# Reshaping a nanobody against a HigA family antidote protein

The surface this nanobody covers is a patch of helices and loops, where hydrophobic side chains lie among acidic and other polar ones. It belongs to an addiction module antidote protein of the HigA family, from Pseudomonadota.

Target sequence: MIMHKPPHPGSILREDILPELNLSVTEAAKQLGVSRVALSRLINEKSAISPEMALKIENWLGVENGGRAELWAGMQLDYDMWNARLAA

Starting nanobody: QVQLQESGGGLVQAGGSLRLSCTTSGFTLKLGAMSWFRQAPGEEREFVGEITYKEGTTRYADSVKGRFTISRDNAKNTFYLQMNSLKTEDTAVYYCARKVFDSSSYSELWYYPWGQGTQVTVSS

Every structure and outcome here is computed, and none comes from a binding measurement. Numbering is sequential along each chain and follows no antibody scheme.

At the start, the nanobody's CDR1 loop lies against target D16, I17, E20, L21 and N65. Its CDR3 loop covers the hydrophobic target residues I12, I17, L71, W72 and M75 and reaches the target loop from V63 to G66. Each mutant is compared with the parent sequence, meaning the best design so far, and replacements are always in the nanobody.

## F101I + L109F

F101I + L109F comes out far behind in the prediction. In the parent sequence, F101 of CDR3 nestles among target I12, I17, G66, L71 and W72, while binder L109 leans on target L71. The mutant cannot be placed reliably. Isoleucine may fill the ring's space poorly, or the new phenylalanine may crowd its neighbours.

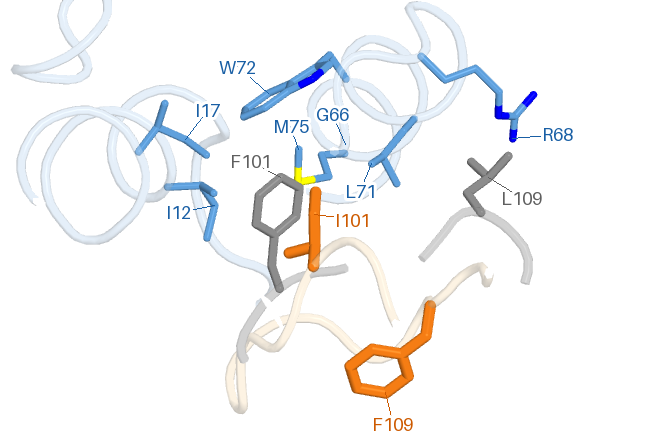
F101I + L109F near target I12, I17, L71 and W72, with old side chains gray, new ones orange and target residues blue. These views use one predicted model apiece and draw its polar contacts as dashes; a bond that most other predictions lack is treated as absent in the text.

## F101W + S103D + L109M

With F101W + S103D + L109M, predicted binding is much weaker, and no dependable pose emerges. Tryptophan keeps position 101 aromatic but may be too large. However, a charge also arrives at binder 103, previously without a steady contact, and the leucine against target L71 changes too.

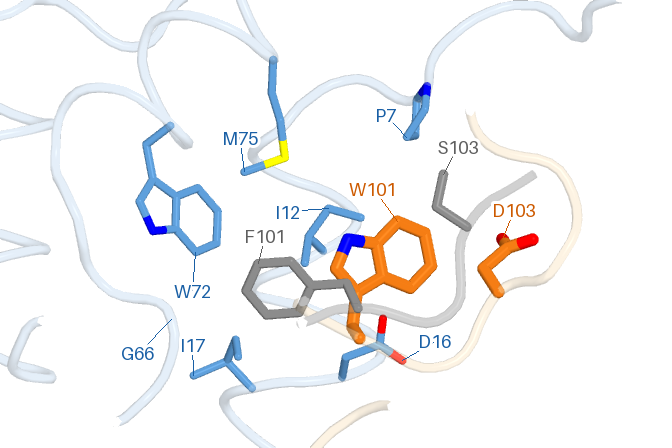
F101W + S103D beside target P7, I12, D16 and W72.

## R98I + F101L

R98I + F101L falls behind in the prediction, with its placement uncertain. Binder R98, in CDR3, donates a hydrogen bond to the backbone of target E64, which an isoleucine side chain cannot do. Leucine at 101 stays hydrophobic but lacks the flat ring. Either loss could matter.

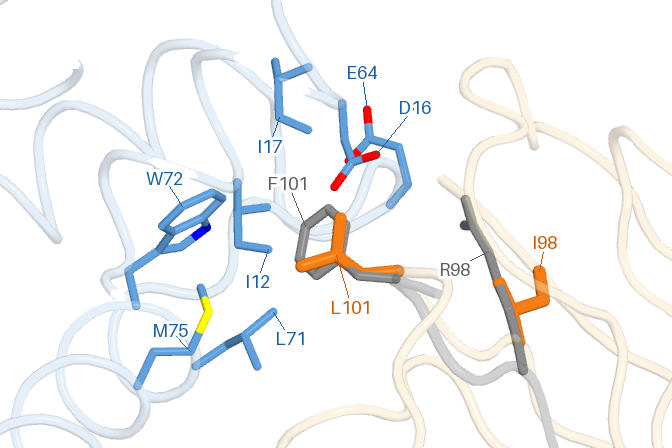
R98I + F101L with target I12, I17, E64 and W72.

## L31H + F101L

Predicted binding drops sharply for L31H + F101L. In CDR1, L31 rests against target D16, I17 and E20, and the more polar histidine may suit that spot less well. With the ring at 101 also gone and no trustworthy pose, the two effects cannot be separated.

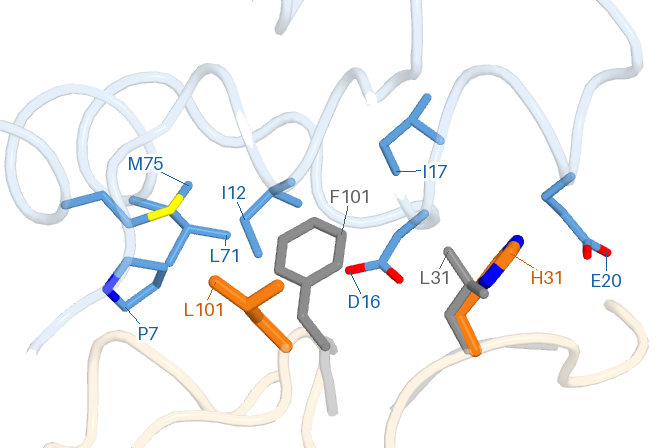
L31H + F101L laid onto the parent's pose, near target I12, D16, I17 and E20.

## W110S + Y112A

W110S + Y112A comes out about level in the prediction and is not kept. Binder W110 covers target P7, L71 and M75, and binder Y112 meets target V63, whereas their small successors only graze the surface. The pose shifts, and binder K30 and R98 gain hydrogen bonds to target E20 and N65, respectively, which may offset the loss of two CDR3 aromatics.

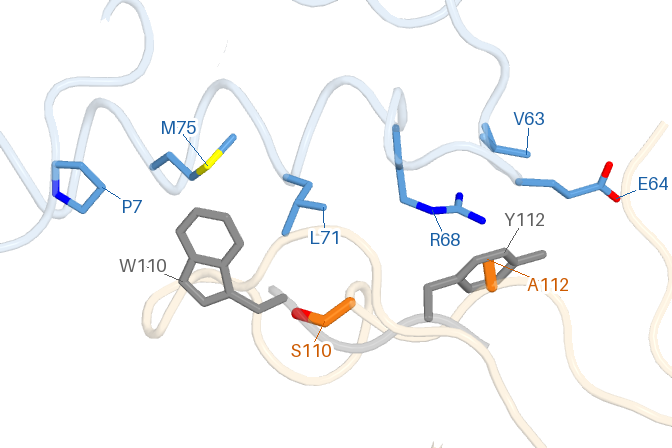
W110S + Y112A among target P7, V63, L71 and M75.

## F27H + V100Y

The prediction puts F27H + V100Y far behind. Binder F27 only brushes target N65, but binder V100 sits directly on target G66. Glycine lets a partner approach its backbone closely, so tyrosine may lack room there, though no reliable pose confirms this.

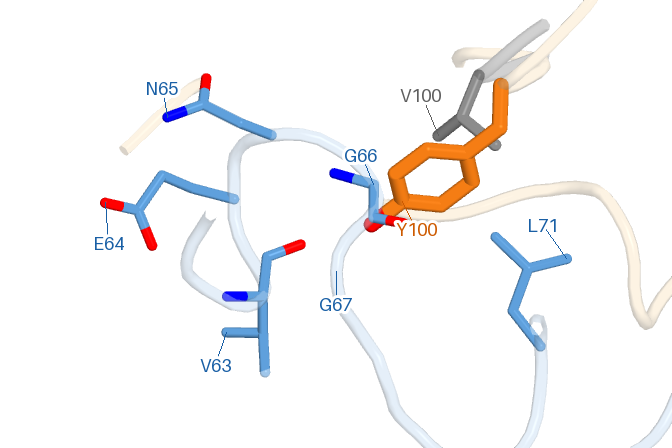
V100Y superimposed on the parent's pose, beside target N65, G66 and G67.

## L31Y + R98H + S104D

For L31Y + R98H + S104D, predicted binding is weaker and the pose unresolved. Tyrosine adds bulk where leucine meets the target helix around I17, and histidine may fall short of arginine's reach to target E64. The effect at binder 104, where serine skims target H4, is unclear.

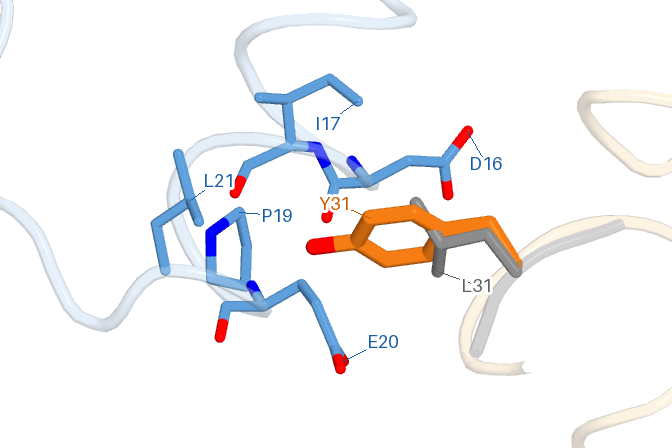
L31Y laid onto the parent's pose, facing target D16, I17 and E20.

## F101G + Y112R

F101G + Y112R trails by a wide margin in the prediction and has no convincing placement. Glycine removes the whole side chain that fills the space between target I12, I17 and W72, plausibly leaving a cavity. Arginine meanwhile brings charge to a position that faces hydrophobic target V63.

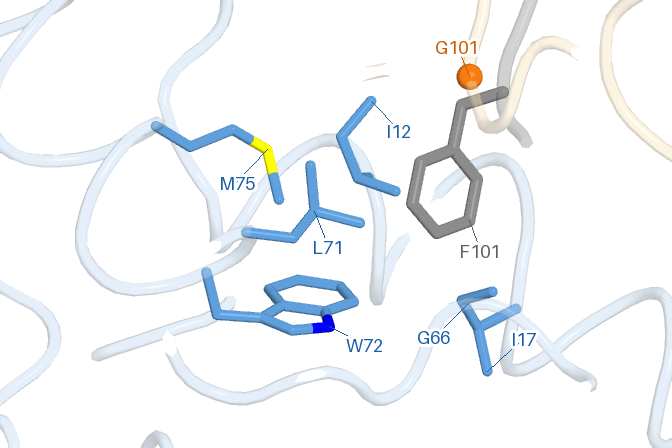
F101G overlaid on the parent's pose, among target I12, I17, L71 and W72.

## K30R + D102N + S104D

K30R + D102N + S104D comes out ahead in the prediction and becomes the parent sequence. Binder D104 now lies against target H4 and hydrogen-bonds to it, a natural pairing of carboxylate and imidazole. Binder 30 still just reaches target E20, and binder 102 still has no steady partner. The new bond is the visible explanation, but any of the three may contribute.

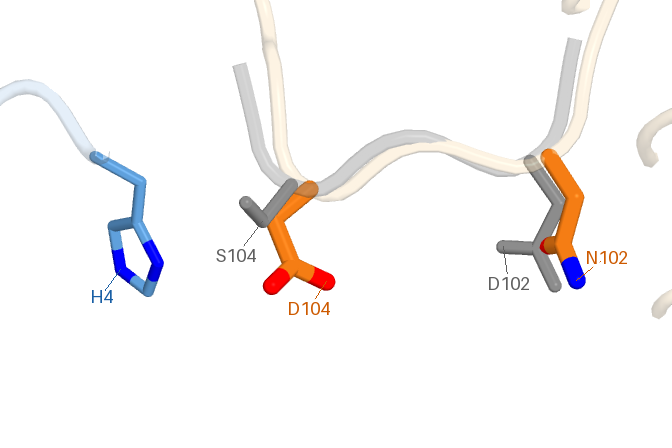
D102N + S104D shown with target H4.

## E108Y + Y112F

E108Y + Y112F makes predicted binding far weaker, leaving the pose in doubt. Binder E108 has no lasting target contact, and phenylalanine retains the ring that binder Y112 sets against target V63. The contacts do not explain so large a drop.

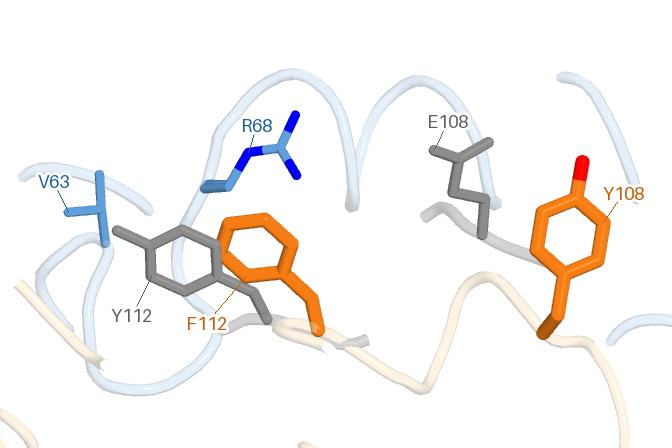
E108Y + Y112F near target V63 and R68.

## S105Y + W110M

With S105Y + W110M, predicted binding is stronger, and both replacements are carried forward. Serine at 105 in CDR3 has no steady partner, but tyrosine spreads over target P6, P7, L71, M75 and D78, hydrogen-bonding to D78 and the M75 backbone. Its ring suits proline and methionine, and its hydroxyl suits the polar groups. Binder M110 keeps target L71 while giving up P7 and M75, perhaps making room for the tyrosine.

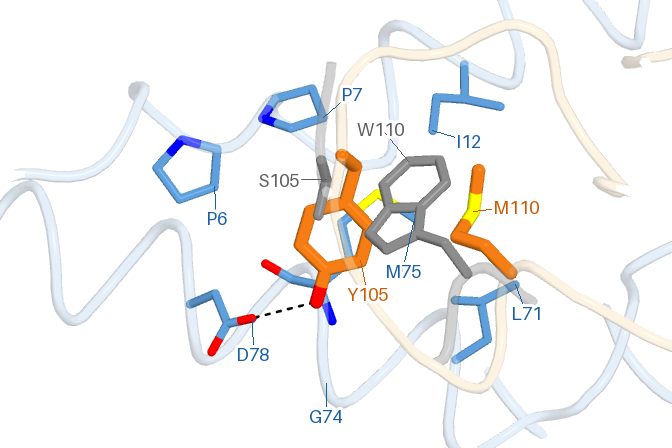
S105Y + W110M with target P6, P7, L71, M75 and D78.

## T28L + F101Y

T28L + F101Y leaves predicted binding about the same, so the parent sequence stays. Binder Y101 retains target I12, I17, G66 and W72, loses L71, and adds hydrogen bonds to the target backbone at N65 and G66. Binder L28 hydrogen-bonds to target N65 through its backbone, replacing threonine's bond. The preserved six-membered ring may be why tyrosine is tolerated at 101.

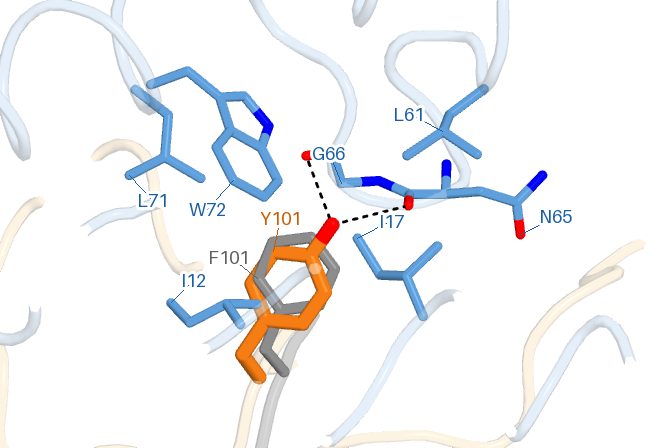
F101Y among target I12, I17, N65, G66 and W72.

## V100L + S103T

V100L + S103T moves ahead in the prediction and is the new parent sequence. Leucine trades valine's close fit on target G66 for light contact with target V63 through G67 and L71. Threonine, like serine, only skims target P7. Binder F101 and L109 each lose some packing, so the contacts offer no clear reason for the gain.

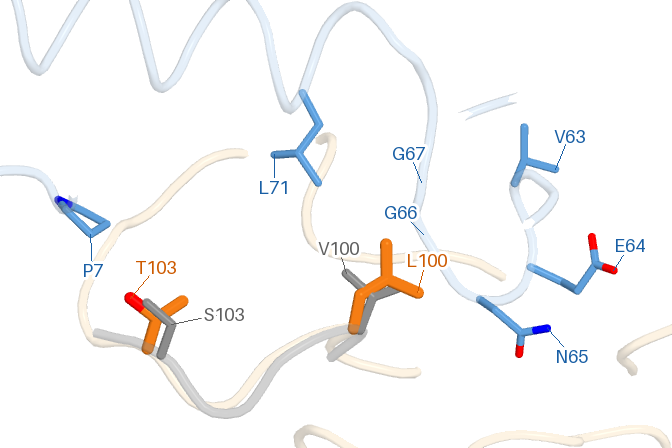
V100L + S103T beside target P7, V63, G66 and L71.

## R30K + M110W

R30K + M110W, which restores two starting residues, lands far behind in the prediction. Binder 30 remains at the fringe of target E20. Tryptophan reaches target P7, I12 and M75 in place of methionine's L71, while binder Y105 loses M75 and binder L109 comes off target E70 and L71. The two aromatics may be competing for one patch.

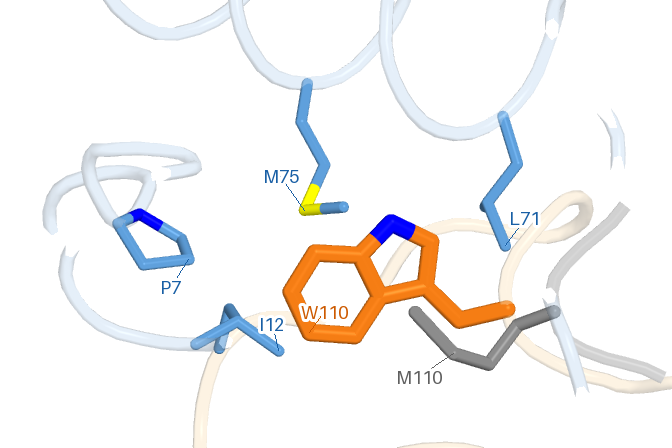
M110W near target P7, I12, L71 and M75.

## L100S + M110W

Predicted binding is much weaker with L100S + M110W. Serine reaches less of the target loop than leucine. Tryptophan again takes up target P7, I12 and M75, and binder Y105 again loses M75. The repetition supports the idea of competition, although neither mutant isolates M110W.

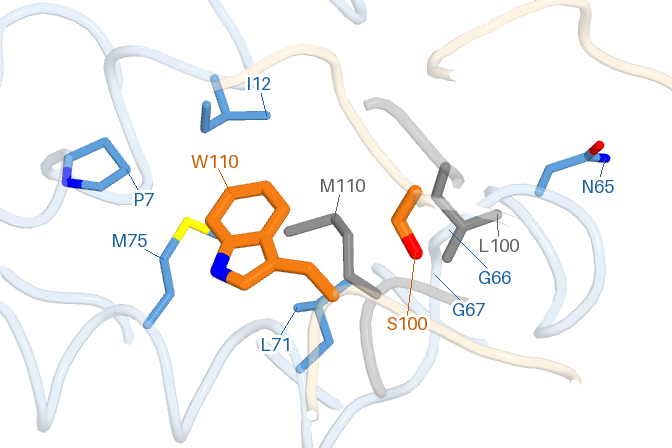
L100S + M110W with target P7, I12, G66 and M75.

## F101H + S107G

F101H + S107G ends up far behind in the prediction, without a credible pose. Histidine offers a smaller, more polar ring to hydrophobic target I12, I17 and W72. Binder S107 has only glancing contact with target L71, but glycine could also loosen CDR3.

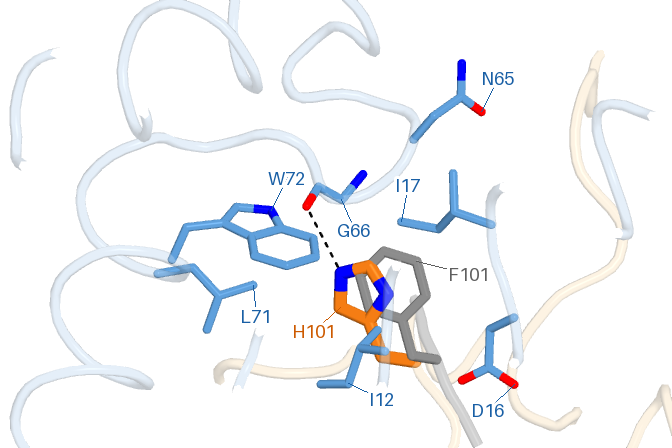
F101H among target I12, I17, G66 and W72.

## L109R + Y112D

L109R + Y112D weakens predicted binding. Binder R109 forms a salt bridge with target D78, and binder D112 forms one with target R68, giving up tyrosine's contact with target V63 and E64. The pose shifts, and binder L31, Y105 and M110 lose target I17, M75 and L71, respectively. The charge pairs apparently do not repay the lost hydrophobic packing.

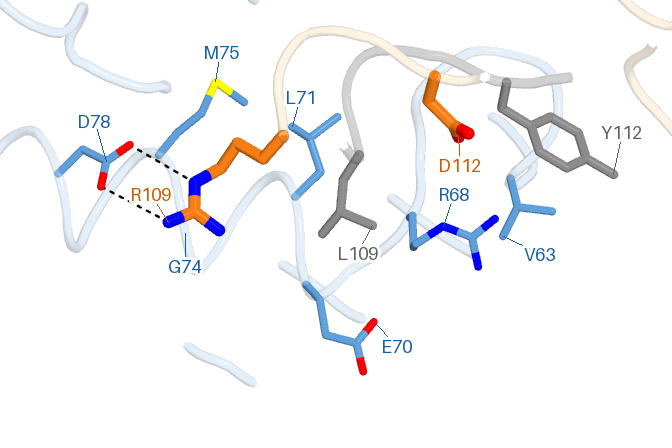
L109R + Y112D beside target V63, R68, L71 and D78.

## Y105S + L109F + M110W

The prediction places Y105S + L109F + M110W far behind. Serine forfeits tyrosine's contacts with target P6, P7, M75 and D78, and phenylalanine hardly reaches target L71, where leucine sits firmly. In the shifted pose, tryptophan covers target P7, I12 and M75, seemingly without making up the difference.

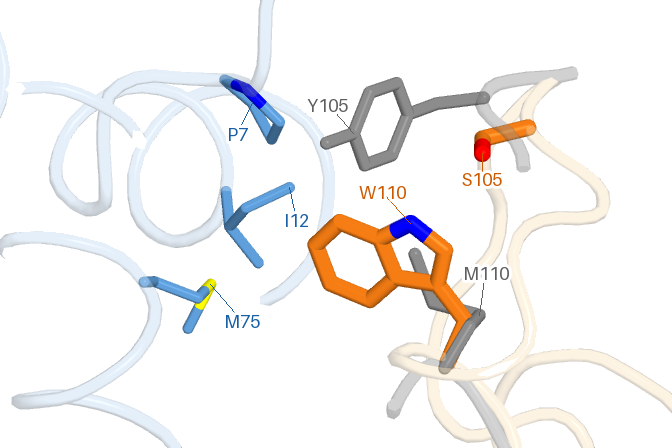
Y105S + M110W near target P7, I12 and M75, with the parent laid onto the mutant's pose.

## What this target wants from a binder

The best design carries K30R + V100L + D102N + S103T + S104D + S105Y + W110M. Its predicted binding is far stronger than that of the starting nanobody, and its interface is modelled with confidence.

Final nanobody: QVQLQESGGGLVQAGGSLRLSCTTSGFTLRLGAMSWFRQAPGEEREFVGEITYKEGTTRYADSVKGRFTISRDNAKNTFYLQMNSLKTEDTAVYYCARKLFNTDYYSELMYYPWGQGTQVTVSS

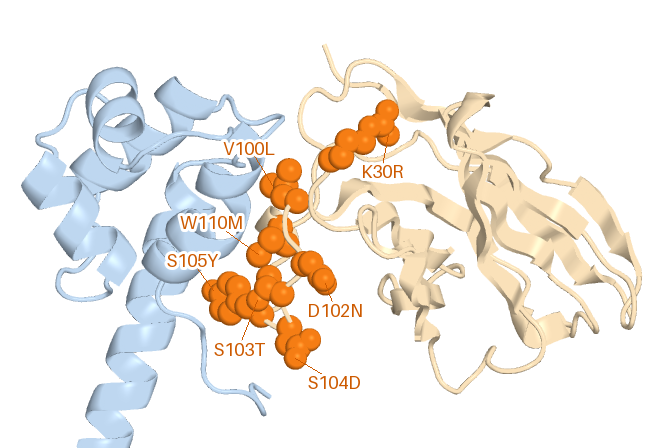
The final complex, with the target pale blue, the binder pale orange and side chains that differ from the start as orange spheres.

The predictions favor two aromatic anchors in CDR3. One is phenylalanine, or apparently tyrosine, at 101, among target I12, I17, G66 and W72. The other is tyrosine at 105, lying on target P6, P7 and M75 and hydrogen-bonding to D78. Beside them, the favored design sets the medium-sized hydrophobic L109 and M110 against target L71, and D104 against target H4.

Around this core, binder L29 and L31 cover the target helix from D16 to L21, and binder K54 in CDR2 forms a salt bridge with target E20. Binder T28 and R98 hydrogen-bond to target N65 and the E64 backbone, with binder Y112 resting on the same loop.

The predictions disfavor mutants with aliphatic residues, glycine, histidine or tryptophan at 101, tryptophan at 110 alongside Y105, or salt bridges gained at the expense of hydrophobic packing. Since every mutant combines replacements, these preferences are inferences from the overall pattern.